Designing a nanobody against AF_1052

The surface we are looking at is a set of strands with a loop beside them, where exposed aromatic side chains lie among charged ones. It belongs to AF_1052, an uncharacterized protein from Archaeoglobus fulgidus, and the binder covering it is a nanobody. Every complex here is modeled, so structures and binding outcomes alike are predictions rather than measurements.

Here is the target: HSYTSVSGNLNEKVETDIEIIFVKVTGDATKVNVYFWVKNTGSTRLDADLVRMSDIFFTSSTTYLHFTGSDTGVTFTIENGDGDEYWERGETLKVAVENIDANQMPQDEYLLTFVLYNGVRANDYFSW

And here is the starting nanobody: QVQLVESGGGLVQPGGSLRLSCAASGRSSDGFTLDNMAWFRQAPGQGLEAVATINSYGDKIYYADSVKGRFTISRDNSKNTLYLQMNSLRAEDTAVYYCAAKNRKEFGKYYWGQGTLVTVSS

Predicted starting complex, target first:
């Protein structure tokens, strides 16, 4: 934990807050899709290009999956924004992680962890 | 298991009003408590859009910009029922509307309804 790296982003992190508000899972014997909606509940707006570099984790007792915005099947959509440049306070971010190989994601209870580029995170559980 | 059933959809002219309801049912109602609830919609050829959300206490409400001032979300926790009052309807509000709810007792469990069709047409 470098104090220098924390202090370099302190104001943005203090002003950032996010909440996973809903999770939807679809799929079959071959593919799994996970969709979740994140609300910007903080006081600052976030650069959309940086948001697209955020990390997504699905973890269970037997499974560890990690996705980023550069992975095939991962998309980030800011709902209600006319400007695609920012994720504003009160706006909802839709995150889709599609076409996950079902053999790599067995039915289980998962912890979803969403980690923004600035280290702010939100967690929720879902079942598949 | 909890089931969510939407009702109140139909055909309406532009400028008209509809009220959607979403009733939670299933095992004994004393055996579950719903947390955040929401209305989503899906127009033909589009993905799901979050229309409005409301927390369990009713003091945190969000609306999509496209519906602010026209739609009102509310809930009656004694009946486990969610409502959406839709006024000043426009053609672009045409969609299947879905009710969604988070389960308080089973953290991370979410429920989704089957949807109700709203068509706004002259």
């Amino acid at each position: 934990h470098s104090y220098t790296s924390v202090s370099g982003n302190l104001n943005e992190k203090v002003e950032t807050d996010i909440e996973i508000i809903f999770v939807k899972v679809t799929g079959d014997a071959t593919k799994v899709n996970v969709y979740f909606w994140v609300k910007n509940t903080g006081s600052t707006r976030l650069d959309a290009d940086l948001v697209r570099m955020s990390d997504i984790f699905f973890t269970s007792s037997t499974t560890y999956l990690h996705f980023t915005g550069s992975d095939t099947g991962v998309t980030f959509t800011i709902e209600n924004g006319d400007g695609d440049e920012y994720w504003e306070r009160g706006e909802t971010l839709k995150v889709a992680v599609e076409n996950i190989d079902a053999n790599q994601m067995p039915q289980d209870e998962y912890l979803l962890t969403f980690v923004l580029y600035n280290g702010v995170r939100a967690n929720d559980y879902f079942s598949w | 298991q909890v089931q969510l059933v939407e009702s109140g959809g139909g055909l309406v002219q532009p400028g008209g009003s509809l009220r959607l309801s979403c009733a939670a049912s299933g095992r004994s109602s004393d055996g579950f408590t719903l947390d955040n609830m929401a209305w989503f919609r899906q127009a033909p050829g589009q993905g799901l859009e979050a229309v409005a959300t409301i927390n369990s206490y009713g003091d945190k409400i969000y609306y999509a910009d496209s519906v602010k001032g026209r739609f009102t979300i509310s809930r009656d926790n004694s009946k486990n029922t969610l409502y959406l009052q839709m006024n000043s309807l426009r053609a672009e509000d045409t969609a299947v509307y879905y009710c969604a709810a988070k389960n308080r007792k089973e953290f991370g469990k979410y429920y989704w309804g089957q949807g109700t069709l709203v068509t706004v047409s002259s």

We number each chain sequentially, without an antibody scheme. At the outset, the binder's Asn36, Ala38, Phe40, Ala100 and Tyr110 gather around the target's Phe22, while framework residues Phe40, Leu48 and Trp112 lie against the target's Trp37. The binder's Lys102 forms a salt bridge with the target's Asp124. Each step adds substitutions to the best design so far.

We begin with T53H+Y62Q+F107Y, which, judged against the starting design, confers diminished predicted binding. In CDR2, Tyr62 lies against the target's Lys39 and Gly90 and hydrogen bonds to Asn80; glutamine instead bonds to the target's Thr92 and the backbone of Glu79. His53 settles against the target's Ile21, and Tyr107 in CDR3 keeps the contact with target Tyr125. The new bonds may not repay the lost aromatic packing, but we cannot separate the three effects. We keep the starting design.

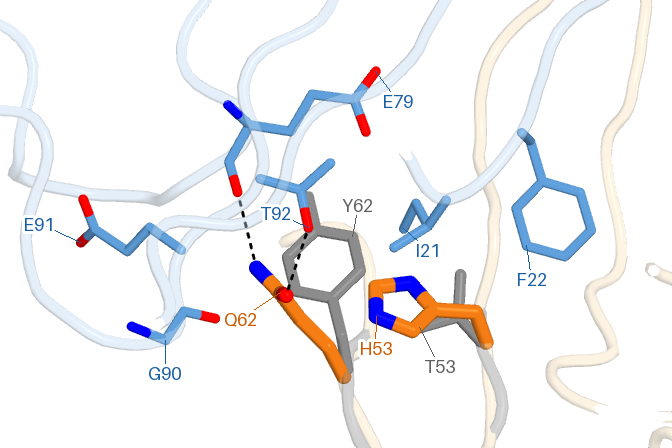
Y62Q and T53H near target Ile21, Glu79 and Thr92, with the old binder laid onto the new pose, old side chains gray, new ones orange and target residues blue. The close-ups each come from a single predicted structure, whose polar contacts are dashed; the text follows the consensus of the predictions, so the two can differ.

Given N36V+Y62L+F107V, we would expect greatly diminished binding. The original residues, one in each CDR, touch the target's Phe22, Lys39 and Tyr125 respectively. The variant cannot be placed reliably, so we have no new contacts to inspect. Trading two aromatic rings for smaller aliphatic groups may remove too much contact surface, and we set it aside.

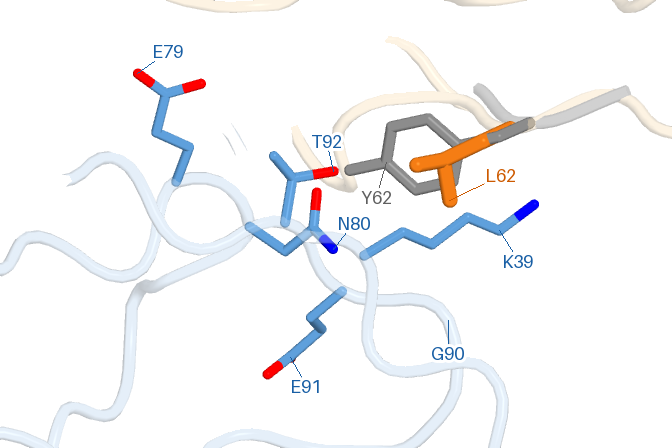
Y62L, shown with target Lys39, Asn80 and Gly90.

What we model next is A100V+K109Y, both in CDR3, and it appears to impair binding severely. Ala100 sits against the target's Phe22, whereas Lys109 has no lasting partner. No dependable complex emerges. Perhaps a branched valine crowds a space suited to a methyl group, though the tyrosine could also be responsible. Neither is kept.

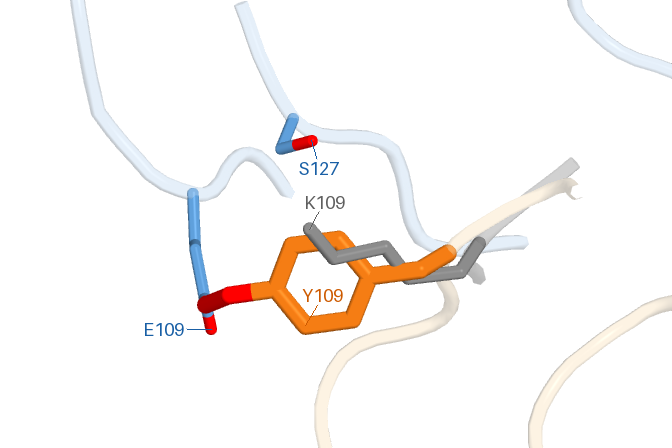
The binder's K109Y beside target Glu109 and Ser127.

If we make Y57D+K105S+Y110S, predicted binding is better. Positions 57 in CDR2 and 105 in CDR3 have no stable contact before or after. Tyr110 in CDR3 lies on the target's Phe22, Val23 and Asp124, hydrogen bonding to the last; serine keeps the first two and bonds to the Val23 backbone. Elsewhere, binder Asn36 gains a hydrogen bond to target Glu19, and binder Lys109 a salt bridge to target Glu109. A small polar residue may let the loop settle against the strand, although the credit belongs to the trio. All three go forward.

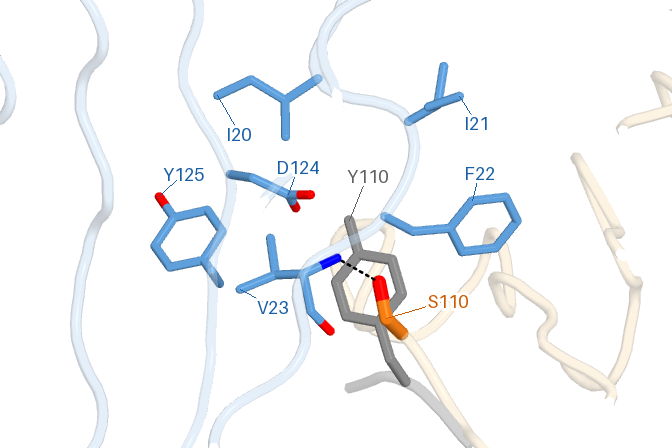
Y110S with target Phe22, Val23 and Asp124.

Judged against this new best design, G31S+F107P+S110H confers diminished predicted binding. Position 31 in CDR1 stays out of steady contact. His110 retains serine's contacts and adds a hydrogen bond to the target's Asp124, but Pro107 only grazes target Tyr125, where phenylalanine rests against it. That loss, or proline's constraint on the loop, may outweigh the added bond. We drop these substitutions.

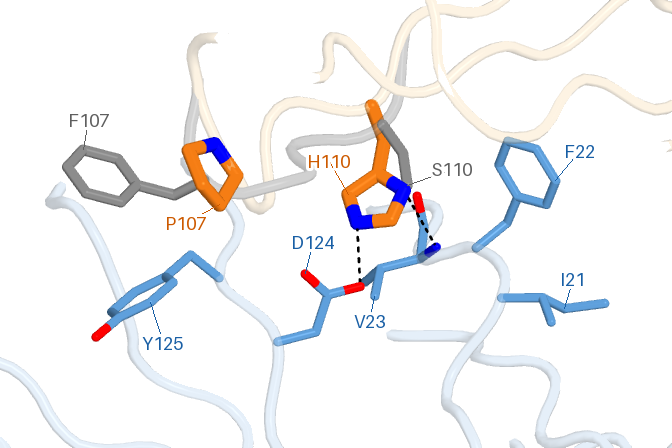
S110H and F107P with target Val23, Asp124 and Tyr125.

Given A38Y+G108N, the expectation is much weaker binding. Ala38 in CDR1 touches the target's Phe22, and Gly108 in CDR3 just brushes its Asp124. The variant has no trustworthy placement. Both positions plausibly need to stay small, for lack of room or for backbone flexibility, and we leave them as they are.

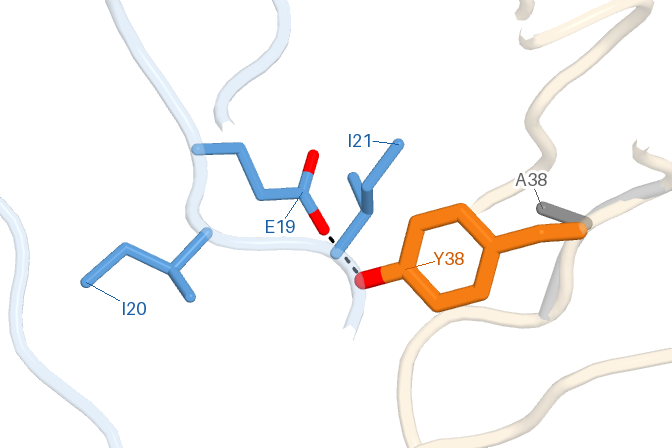
A38Y near target Glu19, Ile20 and Ile21, with the old binder laid onto the new pose.

Now we model K102A+F107R in CDR3, and it appears to impair binding greatly. Lys102 does three jobs on the target: it pairs with Asp124, hydrogen bonds to the Ile20 backbone and leans on Phe22. Alanine has neither the charge nor the reach for that, which is a plausible explanation. But the ring facing target Tyr125 is replaced too, and there is no reliable complex to consult. The pair is discarded.

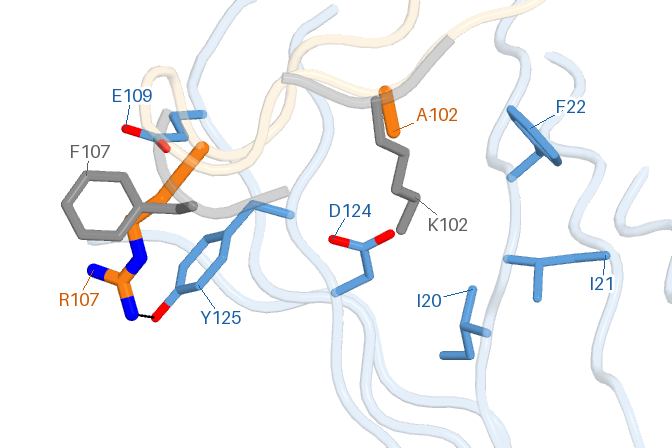
K102A and F107R with target Ile20, Phe22, Asp124 and Tyr125.

If we make N36F+F107R, predicted binding is far poorer. Asn36 in CDR1 hydrogen bonds to the target's Glu19, and Phe107 rests on its Tyr125; the new contacts cannot be determined. Phenylalanine offers a carboxylate no hydrogen bond donor, which may be the trouble at 36, though this step isolates neither substitution. The best design so far stands.

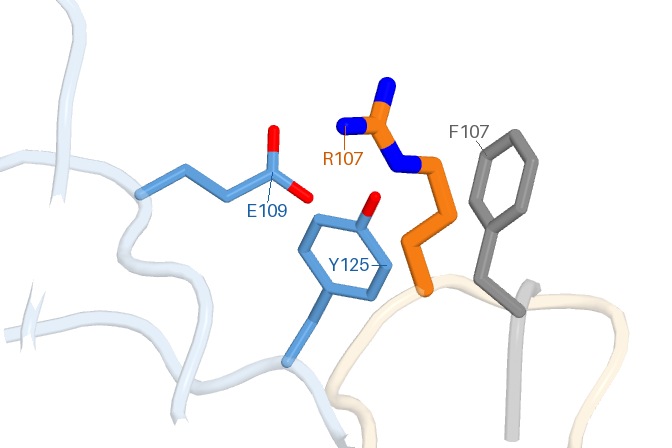
F107R beside target Glu109 and Tyr125.

Judged against the best design so far, N36Y+K60Y confers improved predicted binding. Tyr36 keeps asparagine's hydrogen bond to the target's Glu19, adds one to its Lys39, and packs against its Glu19, Ile21 and Phe22. In CDR2, Lys60 has no steady partner, whereas Tyr60 lies against target Lys39. Tyrosine seems to suit this mixed patch, offering a ring to the hydrophobic residues and a hydroxyl to the charged ones. Removing a positive charge near Lys39 may also help. We carry both forward.

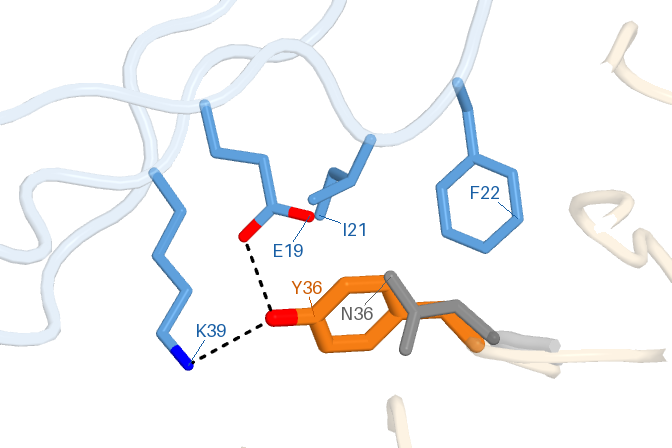
N36Y among target Glu19, Ile21, Phe22 and Lys39.

Given A101L+K109L+S110I, we would expect sharply diminished binding. In CDR3, Ala101 only skims target Phe22, but Lys109 pairs with target Glu109 and bonds to Ser127, and Ser110 bonds to the target's Val23 backbone. No convincing arrangement is found for the variant. Aliphatic side chains cannot supply such polar interactions, which may explain the result, and we keep none of them.

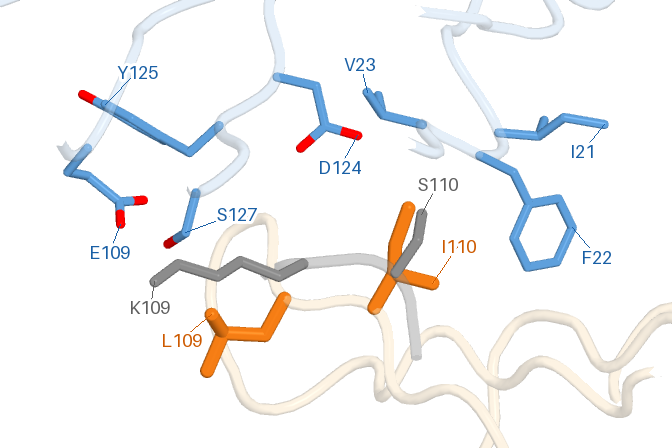
S110I and K109L with target Val23, Glu109 and Ser127.

The modeled change here is A38F+Y60W+G108H, and it appears to impair binding severely. All three residues grow: Ala38 against the target's Phe22, Tyr60 against its Lys39, and Gly108 at the fringe of its Asp124 and Tyr125. The resulting complex is too uncertain to read. Enlarging 38 and 108 together has now fared badly twice, suggesting crowding, so we learn little about tryptophan at 60. Nothing is retained.

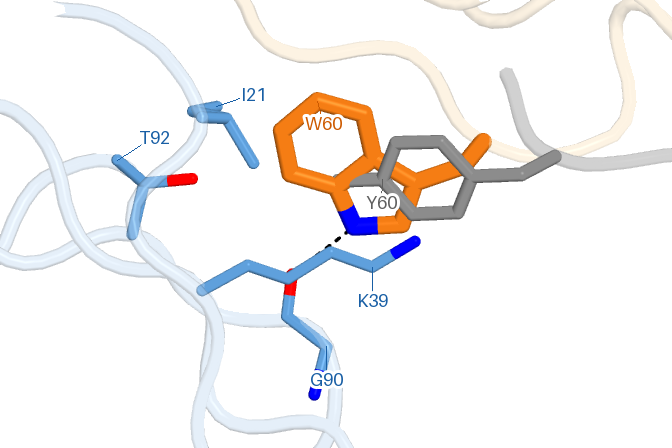
Y60W near target Lys39, Gly90 and Thr92.

If we make T33S+F107R, predicted binding is slightly better, and both go forward. Position 33 in CDR1 has no stable contact either way, and Arg107 rests on the target's Tyr125 as phenylalanine does, so the contacts do not explain the gain. Arginine's long chain and flat tip can pack well against a ring. Its acceptance here points to K102A and N36F as the likelier causes of the earlier losses, although the surrounding design has since changed.

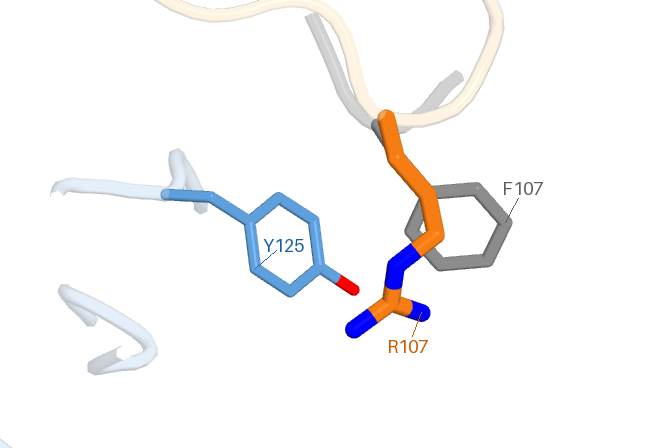
F107R with target Tyr125.

Judged against that design, Y36N+R107K+S110N confers greatly diminished predicted binding. Asn36 still reaches the target's Glu19 and Phe22 but gives up tyrosine's contacts with Ile21 and Lys39. Lys107 leaves target Tyr125 for a salt bridge with target Glu109, while Asn110 preserves serine's contacts. Lost packing at 36 and 107 is a reasonable suspect, despite the new charge pair. We pass over this variant.

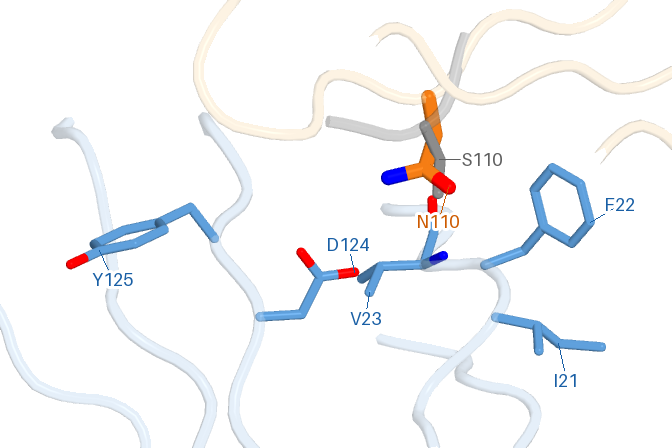
S110N with target Phe22, Val23 and Asp124.

Given Y36L+A101Y, we would expect diminished binding. Leu36 touches only the target's Ile21, losing tyrosine's hydrogen bonds to Glu19 and Lys39 and its contact with Phe22. In CDR3, Tyr101 engages target Phe22 no more than alanine does. Hydrophobicity alone seems insufficient at 36, though 101 may contribute, and neither substitution is adopted.

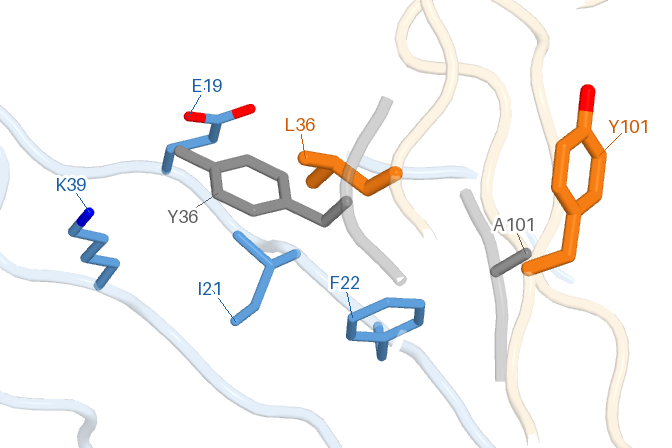
Y36L and A101Y with target Glu19, Ile21, Phe22 and Lys39.

When we model R107V+K109Y, it appears to impair binding greatly. Both original CDR3 residues lie against the target's Tyr125, and Lys109 also engages the target's Glu109 and Ser127. The variant finds no credible position. Valine may be too short, and tyrosine cannot form the salt bridge; each has appeared in an earlier large loss, but never alone. We leave both out.

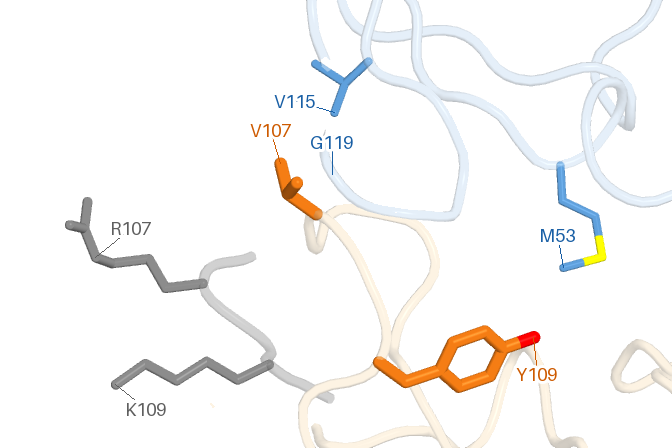
K109Y and R107V near target Met53, Val115 and Gly119, with the old binder laid onto the new pose.

The best design overall carries T33S+N36Y+Y57D+K60Y+K105S+F107R+Y110S. It is predicted to bind far better than the starting nanobody, and its interface is modeled with confidence.

Here is its sequence: QVQLVESGGGLVQPGGSLRLSCAASGRSSDGFSLDYMAWFRQAPGQGLEAVATINSDGDYIYYADSVKGRFTISRDNSKNTLYLQMNSLRAEDTAVYYCAAKNRSERGKSYWGQGTLVTVSS

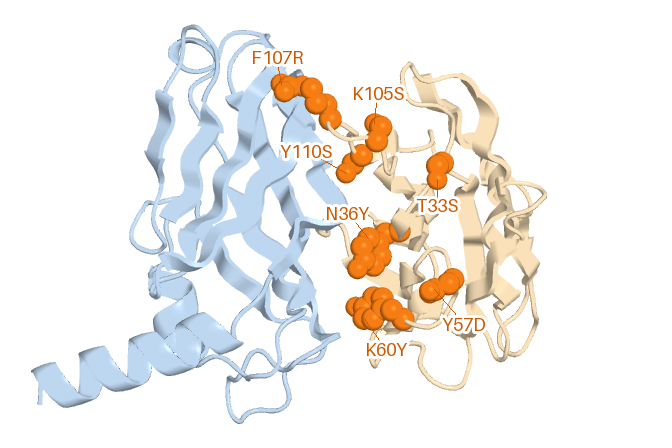
The whole final complex, with the target pale blue, the binder pale orange and the side chains that differ from the start as orange spheres.

So what does this target want? The predictions favor covering its Phe22 and Trp37 with the binder's framework Phe40, Leu48 and Trp112, which were never varied, and small residues at 38 and 100. They favor tyrosine at binder position 36, spanning the target's Glu19, Ile21, Phe22 and Lys39, along with tyrosines at 60 and 62. In CDR3, they favor lysines at 102 and 109 opposite the target's Asp124 and Glu109, arginine or phenylalanine at 107 against its Tyr125, and serine at 110 beside its Val23 backbone.

Since the substitutions come in groups, the cautions are inferences too. The predictions argue against bulk at binder positions 38, 100 and 108, purely hydrophobic residues at 36, short side chains at 107, and removing either of those two lysines.